The target was the STAS/SEC14 domain-containing protein from Pontibacter.

Target sequence: MHLASQHNFQLQTVYEDEYLKVEIDEKQSFIYVEWYKHPSSDKFRQLFQKLAAITIDNKIEYWLSDARAIHYLEFSDQNWLLQTVAPLLKKSTLKKFARVTTKEGLALMDATRIYSGIEQQRDFEVKTKFELFISKEAALDWLYDGDYH

Starting nanobody (VHH) sequence: DVQLVESGGGLVHPGGSLRLSCAASGRTDSILVMGWFRQAPGKDREFVAAILLSDDSTYYADSVQGRFTISRDNDKNSVYLQMNSLKPEDTAVYYCAALGRGGLGLLGLLTVYWGRGTQVTVSS

Structure prediction before any mutation:
Amino acid sequence: MHLASQHNFQLQTVYEDEYLKVEIDEKQSFIYVEWYKHPSSDKFRQLFQKLAAITIDNKIEYWLSDARAIHYLEFSDQNWLLQTVAPLLKKSTLKKFARVTTKEGLALMDATRIYSGIEQQRDFEVKTKFELFISKEAALDWLYDGDYH
Amino acid sequence: DVQLVESGGGLVHPGGSLRLSCAASGRTDSILVMGWFRQAPGKDREFVAAILLSDDSTYYADSVQGRFTISRDNDKNSVYLQMNSLKPEDTAVYYCAALGRGGLGLLGLLTVYWGRGTQVTVSS
């Protein structure tokens, strides 16, 4: 437990626009995504594909997404993620994905539906664990719990 | 394992009112949020309203704000959607939903449970 709280990230910004900032720590195989505002469906899908490419190209194992600025994901975008994520995860080294949200974001149930739906798919080759948090500290503690050896 | 049973749907004239009910059974102590979604023909399912069971905070879609009210019983196993000033565009199948913990501990796997839906038709 206390080993997970001793993070010394050396983050470099690898992408930034009006919707998000993407930082990575290559040595720790860590990606940090901070969302600034909610994009349109088309832009969301484009940005997600960019994030997936960065994650695969840099062999990222731990993804922290600060999504407190994201609003409701339309059901069609939720379905798009459910159908798209499994092939991307098979190409990746991603072990854990943590999303930071708000109480309102939790109440919308969109992210929970996506993540539980991925875990209920019959493709057992995907081993990435997903979880939601209302604080960045809790998300970091979970990302490195048990894997920090 | 949460089961959700909706009731209260039906046909109503514009300007009328209807009250939907959703009863939860099973592992109800694991439920964090209960809410309502709807799906009109040819459209995506959309968020309507939700209530957090921890502090009774409520959230509404803009399209229903001021007309719909979500509430729950003292026993915490049922939620209600009071729908006032109904319009033809409120016509949809309404689904009860619950967000609950599936695992042990505070960071257990979260999941969404769905009811079967109840039809609401607003028509002259």

All structures and effects on binding described here were predicted by computation, and none was measured.

Round 1 made the binder replacements A97K/L99V and ranked far lower than the starting design, which remained the template for further changes. In CDR3, A97 had rested against target M109, and L99 against target L106, M109 and T112. The variant could not be placed reliably. A long, charged lysine probably suited this largely nonpolar patch poorly, although its effect was not separated from the valine's.

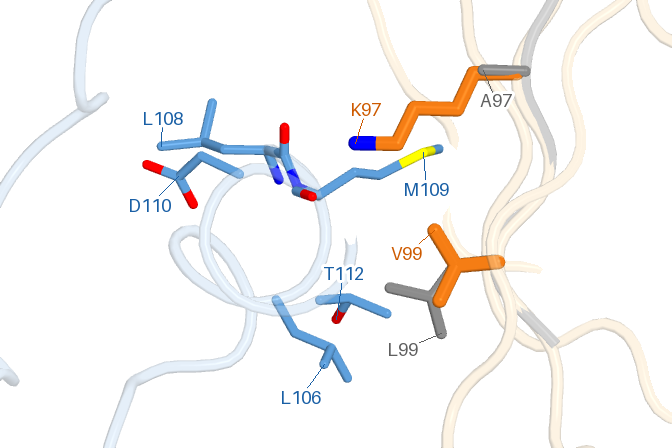
A97K/L99V overlaid on the earlier pose near target L106, M109 and T112, with old side chains gray, new ones orange and target residues blue. Each close-up shows one of several predicted models, with close polar atoms joined by dashes; the description keeps to bonds found in a majority of the models.

In round 2, Y59F improved predicted binding and became part of the template. The CDR2 tyrosine had lain against target E104 and A107, and phenylalanine kept those contacts while also reaching target K103. Only the hydroxyl was removed, which suggests that a less polar ring settled better against this helix.

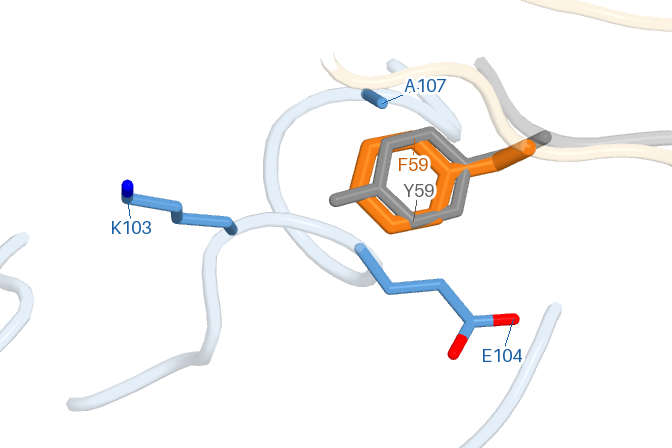
Y59F beside target K103, E104 and A107.

Round 3 tried D55E/G105R/L109R, left predicted binding about unchanged and was not carried forward. In CDR2, glutamate preserved the salt bridge from position 55 to target K103. In CDR3, position 105 made no lasting contact as either residue. Binder L109 had only grazed target E131, whereas arginine formed a salt bridge with target E119. That gain may have been offset by the loss of the hydrogen bond from binder T111 to target S116.

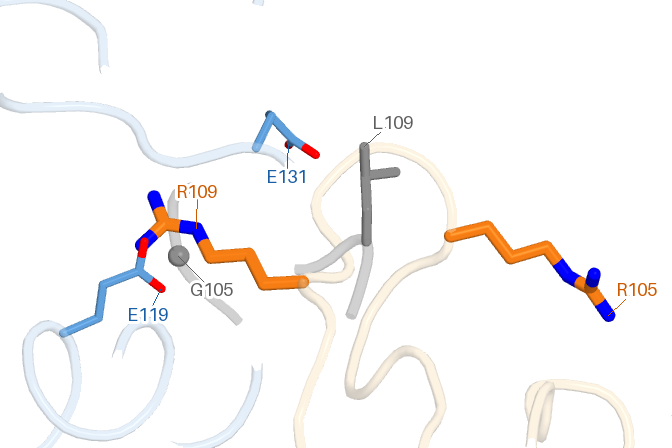
G105R and L109R, with target E119 and E131.

With L52I/D55F, round 4 ranked far below the template. Isoleucine at CDR2 position 52 touched target K103 and A107, as leucine had. Binder F55 still lay against that lysine but could not pair with its charge, so the missing salt bridge was the likelier cause.

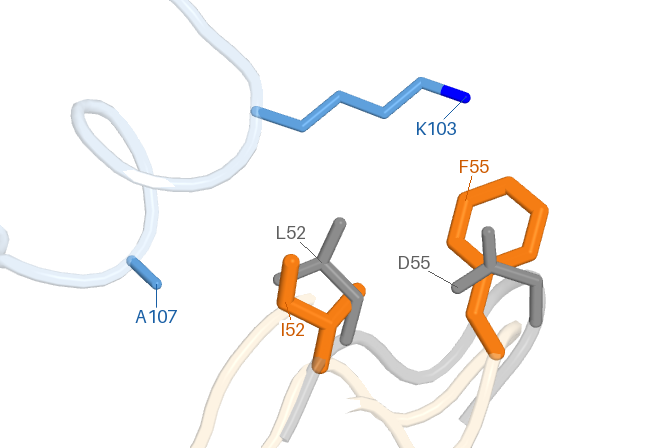
L52I/D55F next to target K103 and A107.

Round 5 introduced A97W/L99R/T111Y into CDR3, and predicted binding was greatly reduced. In the template, A97 and L99 both met target M109, and T111 hydrogen-bonded to target S116. No dependable pose emerged for the variant. A bulky tryptophan and a charged arginine may have disrupted the fit around the methionine, while tyrosine may have cost the hydrogen bond.

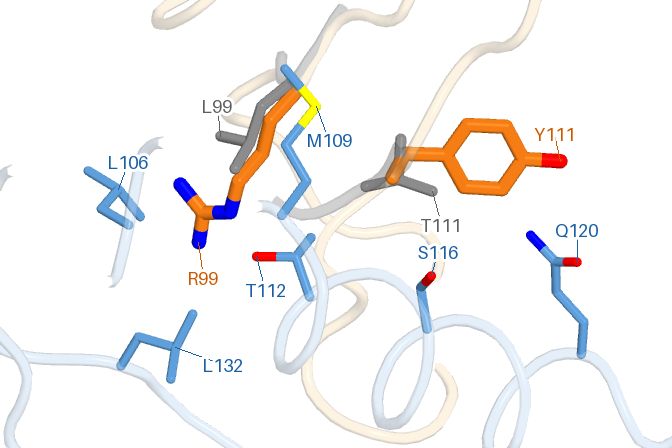
L99R and T111Y superimposed on the earlier pose, near target L106, M109, T112 and S116.

L99A/L109K, in round 6, ranked higher and became the template. Binder A99 kept the contacts with target M109 and T112 but no longer reached target L106. Position 109 exchanged a faint contact with target E131 for one with target E119. Elsewhere in CDR3, R101 gained a salt bridge to target E131, and the L110 backbone took over from T111 in hydrogen-bonding to target S116. The smaller residue at 99 may have let the loop settle differently, but neither replacement was tested alone.

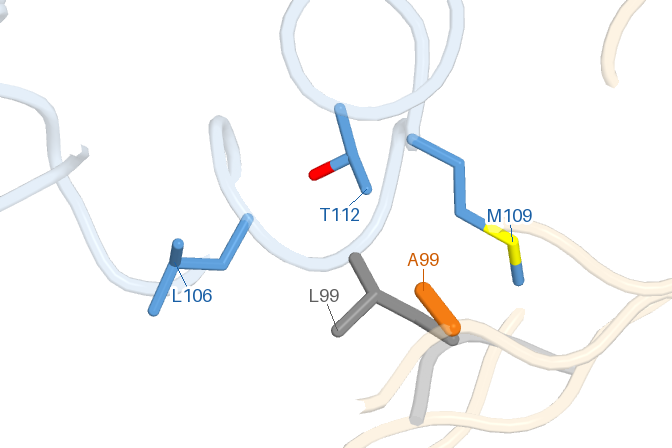
L99A with target L106, M109 and T112.

Round 7 tested V112L and ranked about level, so the template kept its valine. This CDR3 residue had touched target M109, T112 and R113, and leucine retained M109 and R113. Binder F37 gained contact with target F75, while binder D44 and L110 lost their hydrogen bonds to target S76 and S116, respectively. A slightly larger aliphatic side chain apparently offered no net benefit.

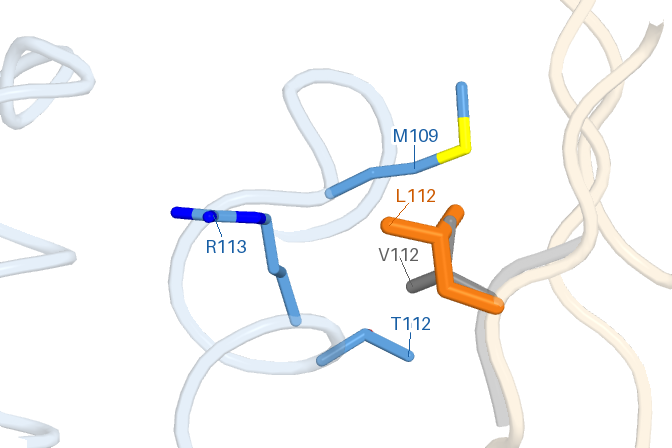
V112L against target M109, T112 and R113.

In round 8, G35W/F59Y/A97M sharply reduced predicted binding. G35 in CDR1 had just brushed target M109, and binder A97 had sat against the same residue. The variant gave no trustworthy pose, plausibly because large side chains at both positions crowded the methionine. F59Y also undid the favorable change of round 2, beside target K103, E104 and A107.

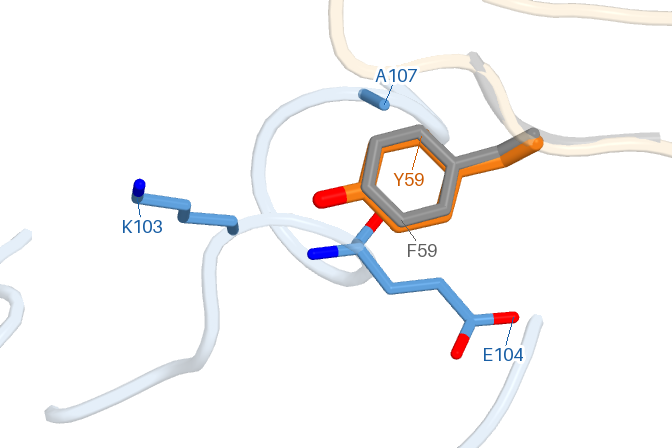
F59Y laid over the earlier pose at target K103, E104 and A107.

K109S in round 9 left predicted binding essentially the same and was not kept. Lysine and serine each made only glancing contact with target E119, so the positive charge seemed to contribute little. Binder D44 lost its hydrogen bond to the backbone of target S76 at no evident cost.

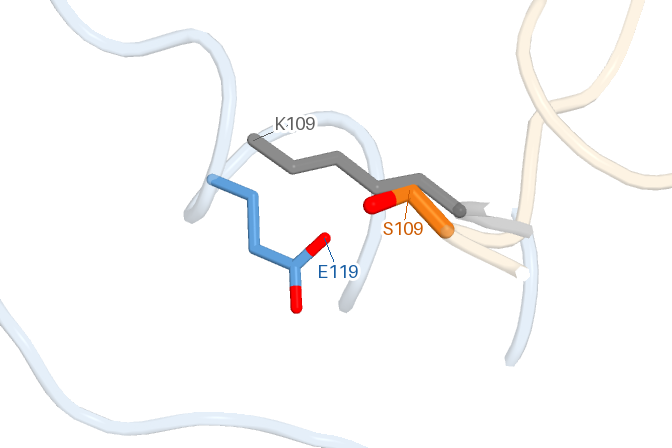
K109S near target E119.

Round 10 combined A98S/K109E/V112F, ranked higher and supplied the new template. Binder S98, like the alanine before it, hardly touched target M109. Binder E109 formed a salt bridge with target K129, despite lying near the like charge of target E119. Binder F112 gave up valine's contact with target T112 but lay against target M109 and R113, whose side chains can both interact well with an aromatic ring.

Binder L52 also gained contact with target L106, and binder L107 with target E131 and W142, while the hydrogen bonds to target S76 and S116 disappeared. The ring and the salt bridge were both plausible contributors, but the gain could not be assigned to one replacement.

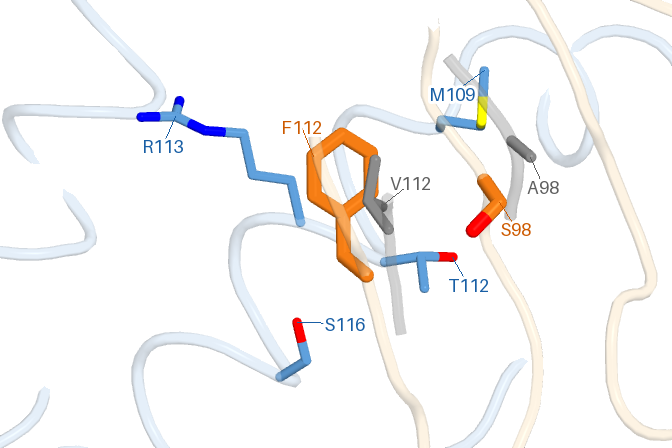
A98S and V112F among target M109, T112, R113 and S116.

Round 11, G35E/F59V, ranked far lower. The binder shifted, and V59 met target K103, L106 and I134, whereas the phenyl ring had covered K103, E104 and A107. Binder E35 only skimmed target L106 and M109. Binder F37 and A97 came away from target M109, and binder A50 from target A107. A carboxylate beside this nonpolar patch, the loss of the ring, or both could have displaced the binder.

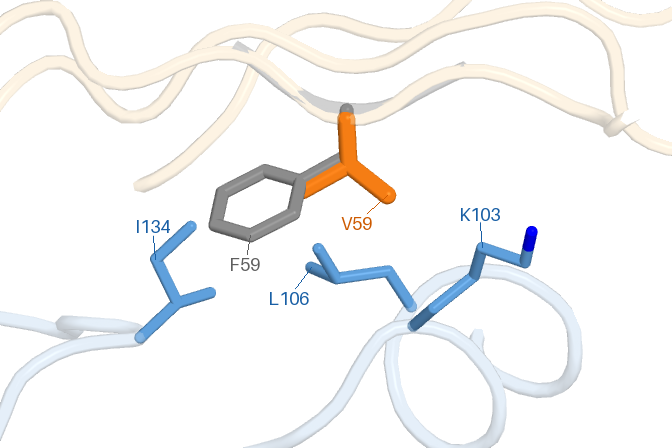
F59V with target K103, L106 and I134, the old binder overlaid on the new pose.

For D55N/F112E in round 12, predicted binding was much reduced. The variant had no reliable placement, so only the old contacts offered clues. Asparagine removed the charge that binder D55 had paired with target K103, and glutamate put a charge where binder F112 had covered target M109. Any attraction to nearby target R113 apparently did not compensate.

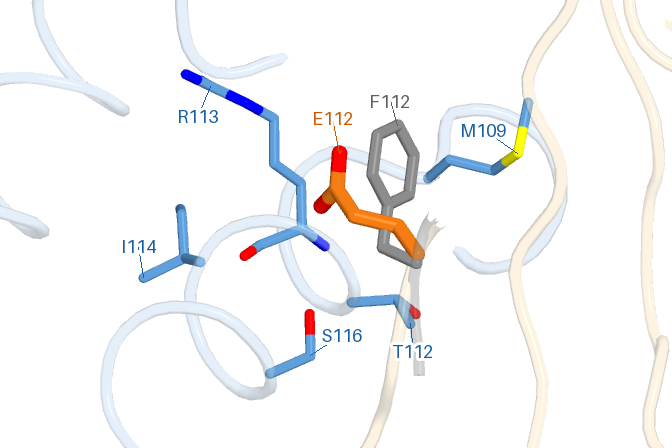
F112E superimposed on the earlier pose, near target M109, T112 and R113.

Round 13 made A97V/A99T and ranked lower than the template. Both CDR3 positions still touched target M109, and position 99 still touched target T112. The losses lay elsewhere: binder V33 left target A107, binder L52 left target L106, and binder E109 lost its salt bridge to target K129. The branched side chains may have taken up enough extra room to loosen the surrounding fit.

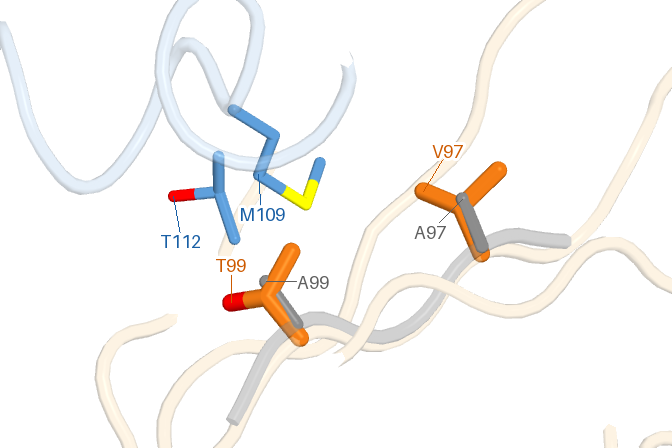
A97V/A99T beside target M109 and T112.

In round 14, D55Q/S98Y/E109L ranked far lower. The replacements removed the binder's acidic partners for target K103 and K129, and put a large ring where serine had scarcely reached target M109. No convincing pose was found, so lost charge pairing and crowding both remained possible explanations.

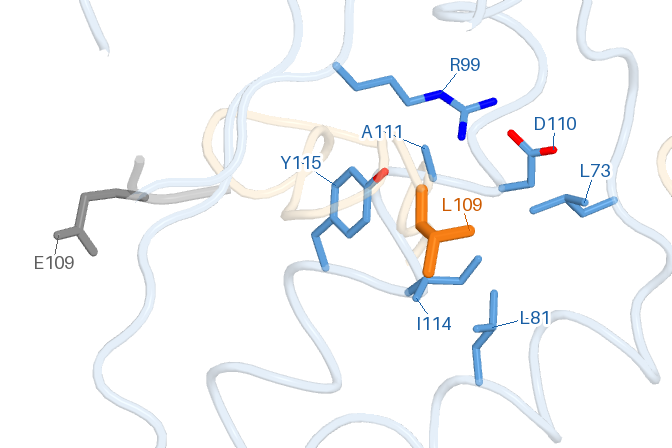
E109L overlaid on the earlier pose, with target residues including D110, A111, I114 and Y115.

Round 15 applied A99L/L106G/F112V, and predicted binding was strongly reduced. Binder L99 reached target L106 again, V112 regained target T112, and D44 recovered its hydrogen bonding to target S76. However, binder L52 lost target L106, and binder R101 and L107 lost their salt bridge and packing, respectively, with target E131. The binder's own position 106 made no stable contact before or after, although glycine could have made CDR3 more flexible. The local gains seemingly did not make up for a poorer fit elsewhere.

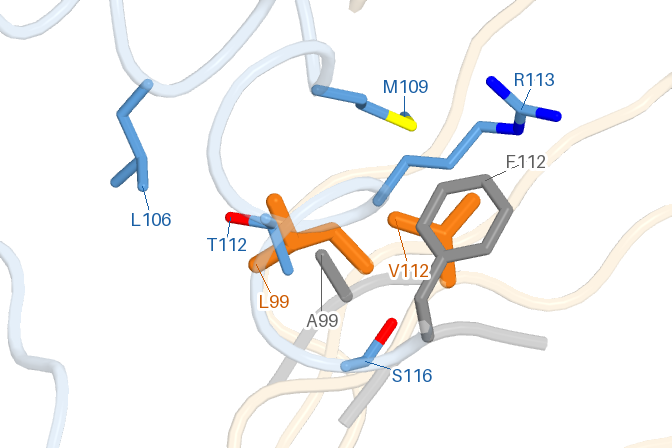
A99L and F112V with target L106, M109, T112 and R113.

L52W/T111Y reduced predicted binding in round 16. Binder W52 kept contact with target K103 and L106 and added a hydrogen bond to the lysine's backbone, but lost target A107. Binder Y111, like threonine, only brushed target T112 and S116. CDR3 lost its links from G108, E109 and L110 to target E131, K129 and F130, respectively. Binder D44 regained hydrogen bonds to target S76 but approached the like charge of target E74. The larger rings may have eased CDR3 away from the target strand.

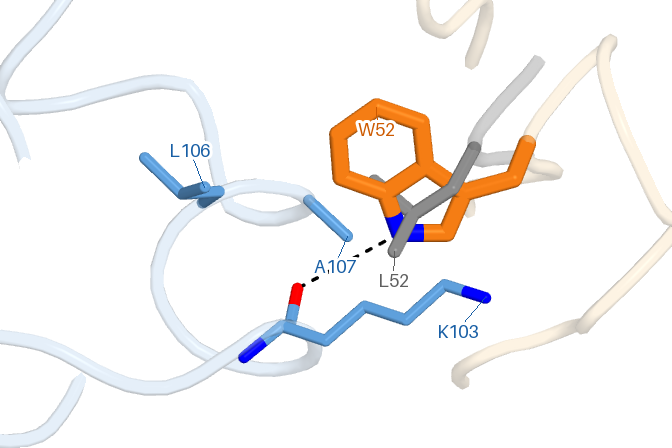
L52W next to target K103, L106 and A107.

Round 17 tried D55G/S98A/F112V, which ranked far below the template. Glycine abolished the salt bridge to target K103, valine touched target M109 and T112 but not R113, and position 98 stayed marginal. The pose moved, separating binder L52 from target L106, binder A99 from target T112, and the binder G108 backbone from target E131. Removing the acid and the ring together probably weakened the hold of both CDR2 and CDR3.

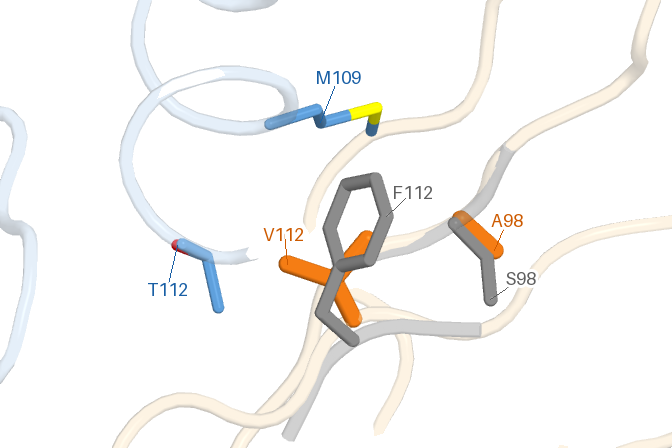
S98A and F112V with target M109 and T112, the old binder laid over the new pose.

The best design overall was the template from round 10, which carried Y59F/A98S/L99A/L109E/V112F relative to the start. It ranked far higher than the starting design, and its interface was predicted with confidence.

Final sequence: DVQLVESGGGLVHPGGSLRLSCAASGRTDSILVMGWFRQAPGKDREFVAAILLSDDSTFYADSVQGRFTISRDNDKNSVYLQMNSLKPEDTAVYYCASAGRGGLGLLGELTFYWGRGTQVTVSS

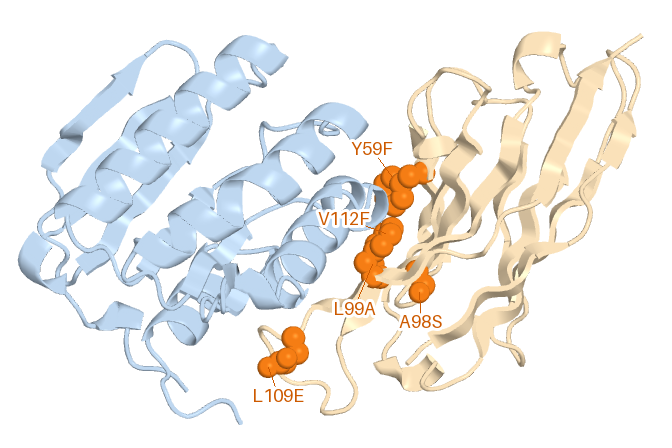
The whole final complex, with the target pale blue, the binder pale orange and side chains that differ from the start as orange spheres.

The predictions favored a binder that enclosed target M109 with nonpolar side chains while leaving it room. Binder V33, F37 and F112 surrounded it, with alanines at 97 and 99. Every variant that enlarged G35 or A97 ranked lower, as did those with a charge at 99 or 112, although these replacements always came with others. Phenylalanine was the preferred residue at 112 on similarly combined evidence, while leucine did no better than valine.

Along the target helix from K103 to A107, the predictions favored leucine at binder position 52, an acid at 55 and phenylalanine at 59, the last being the only gain traced to a single replacement. Glutamate at 55 appeared tolerable, whereas every variant lacking an acid there ranked far lower. Framework residues F37, F47, D44, R45 and W114, which together covered target Y72 and F75, were never varied.

The favored CDR3 also lay along target K129 to E131, with salt bridges from R101 and E109, packing from L107 and L110, and a backbone hydrogen bond from G108. Position 109 accepted several side chains, so its glutamate was a weaker preference, and hydrogen bonds to target S76 and S116 appeared dispensable. The predictions argued most strongly against adding bulk or charge where target M109 was enclosed, and against leaving target K103 without an acidic partner.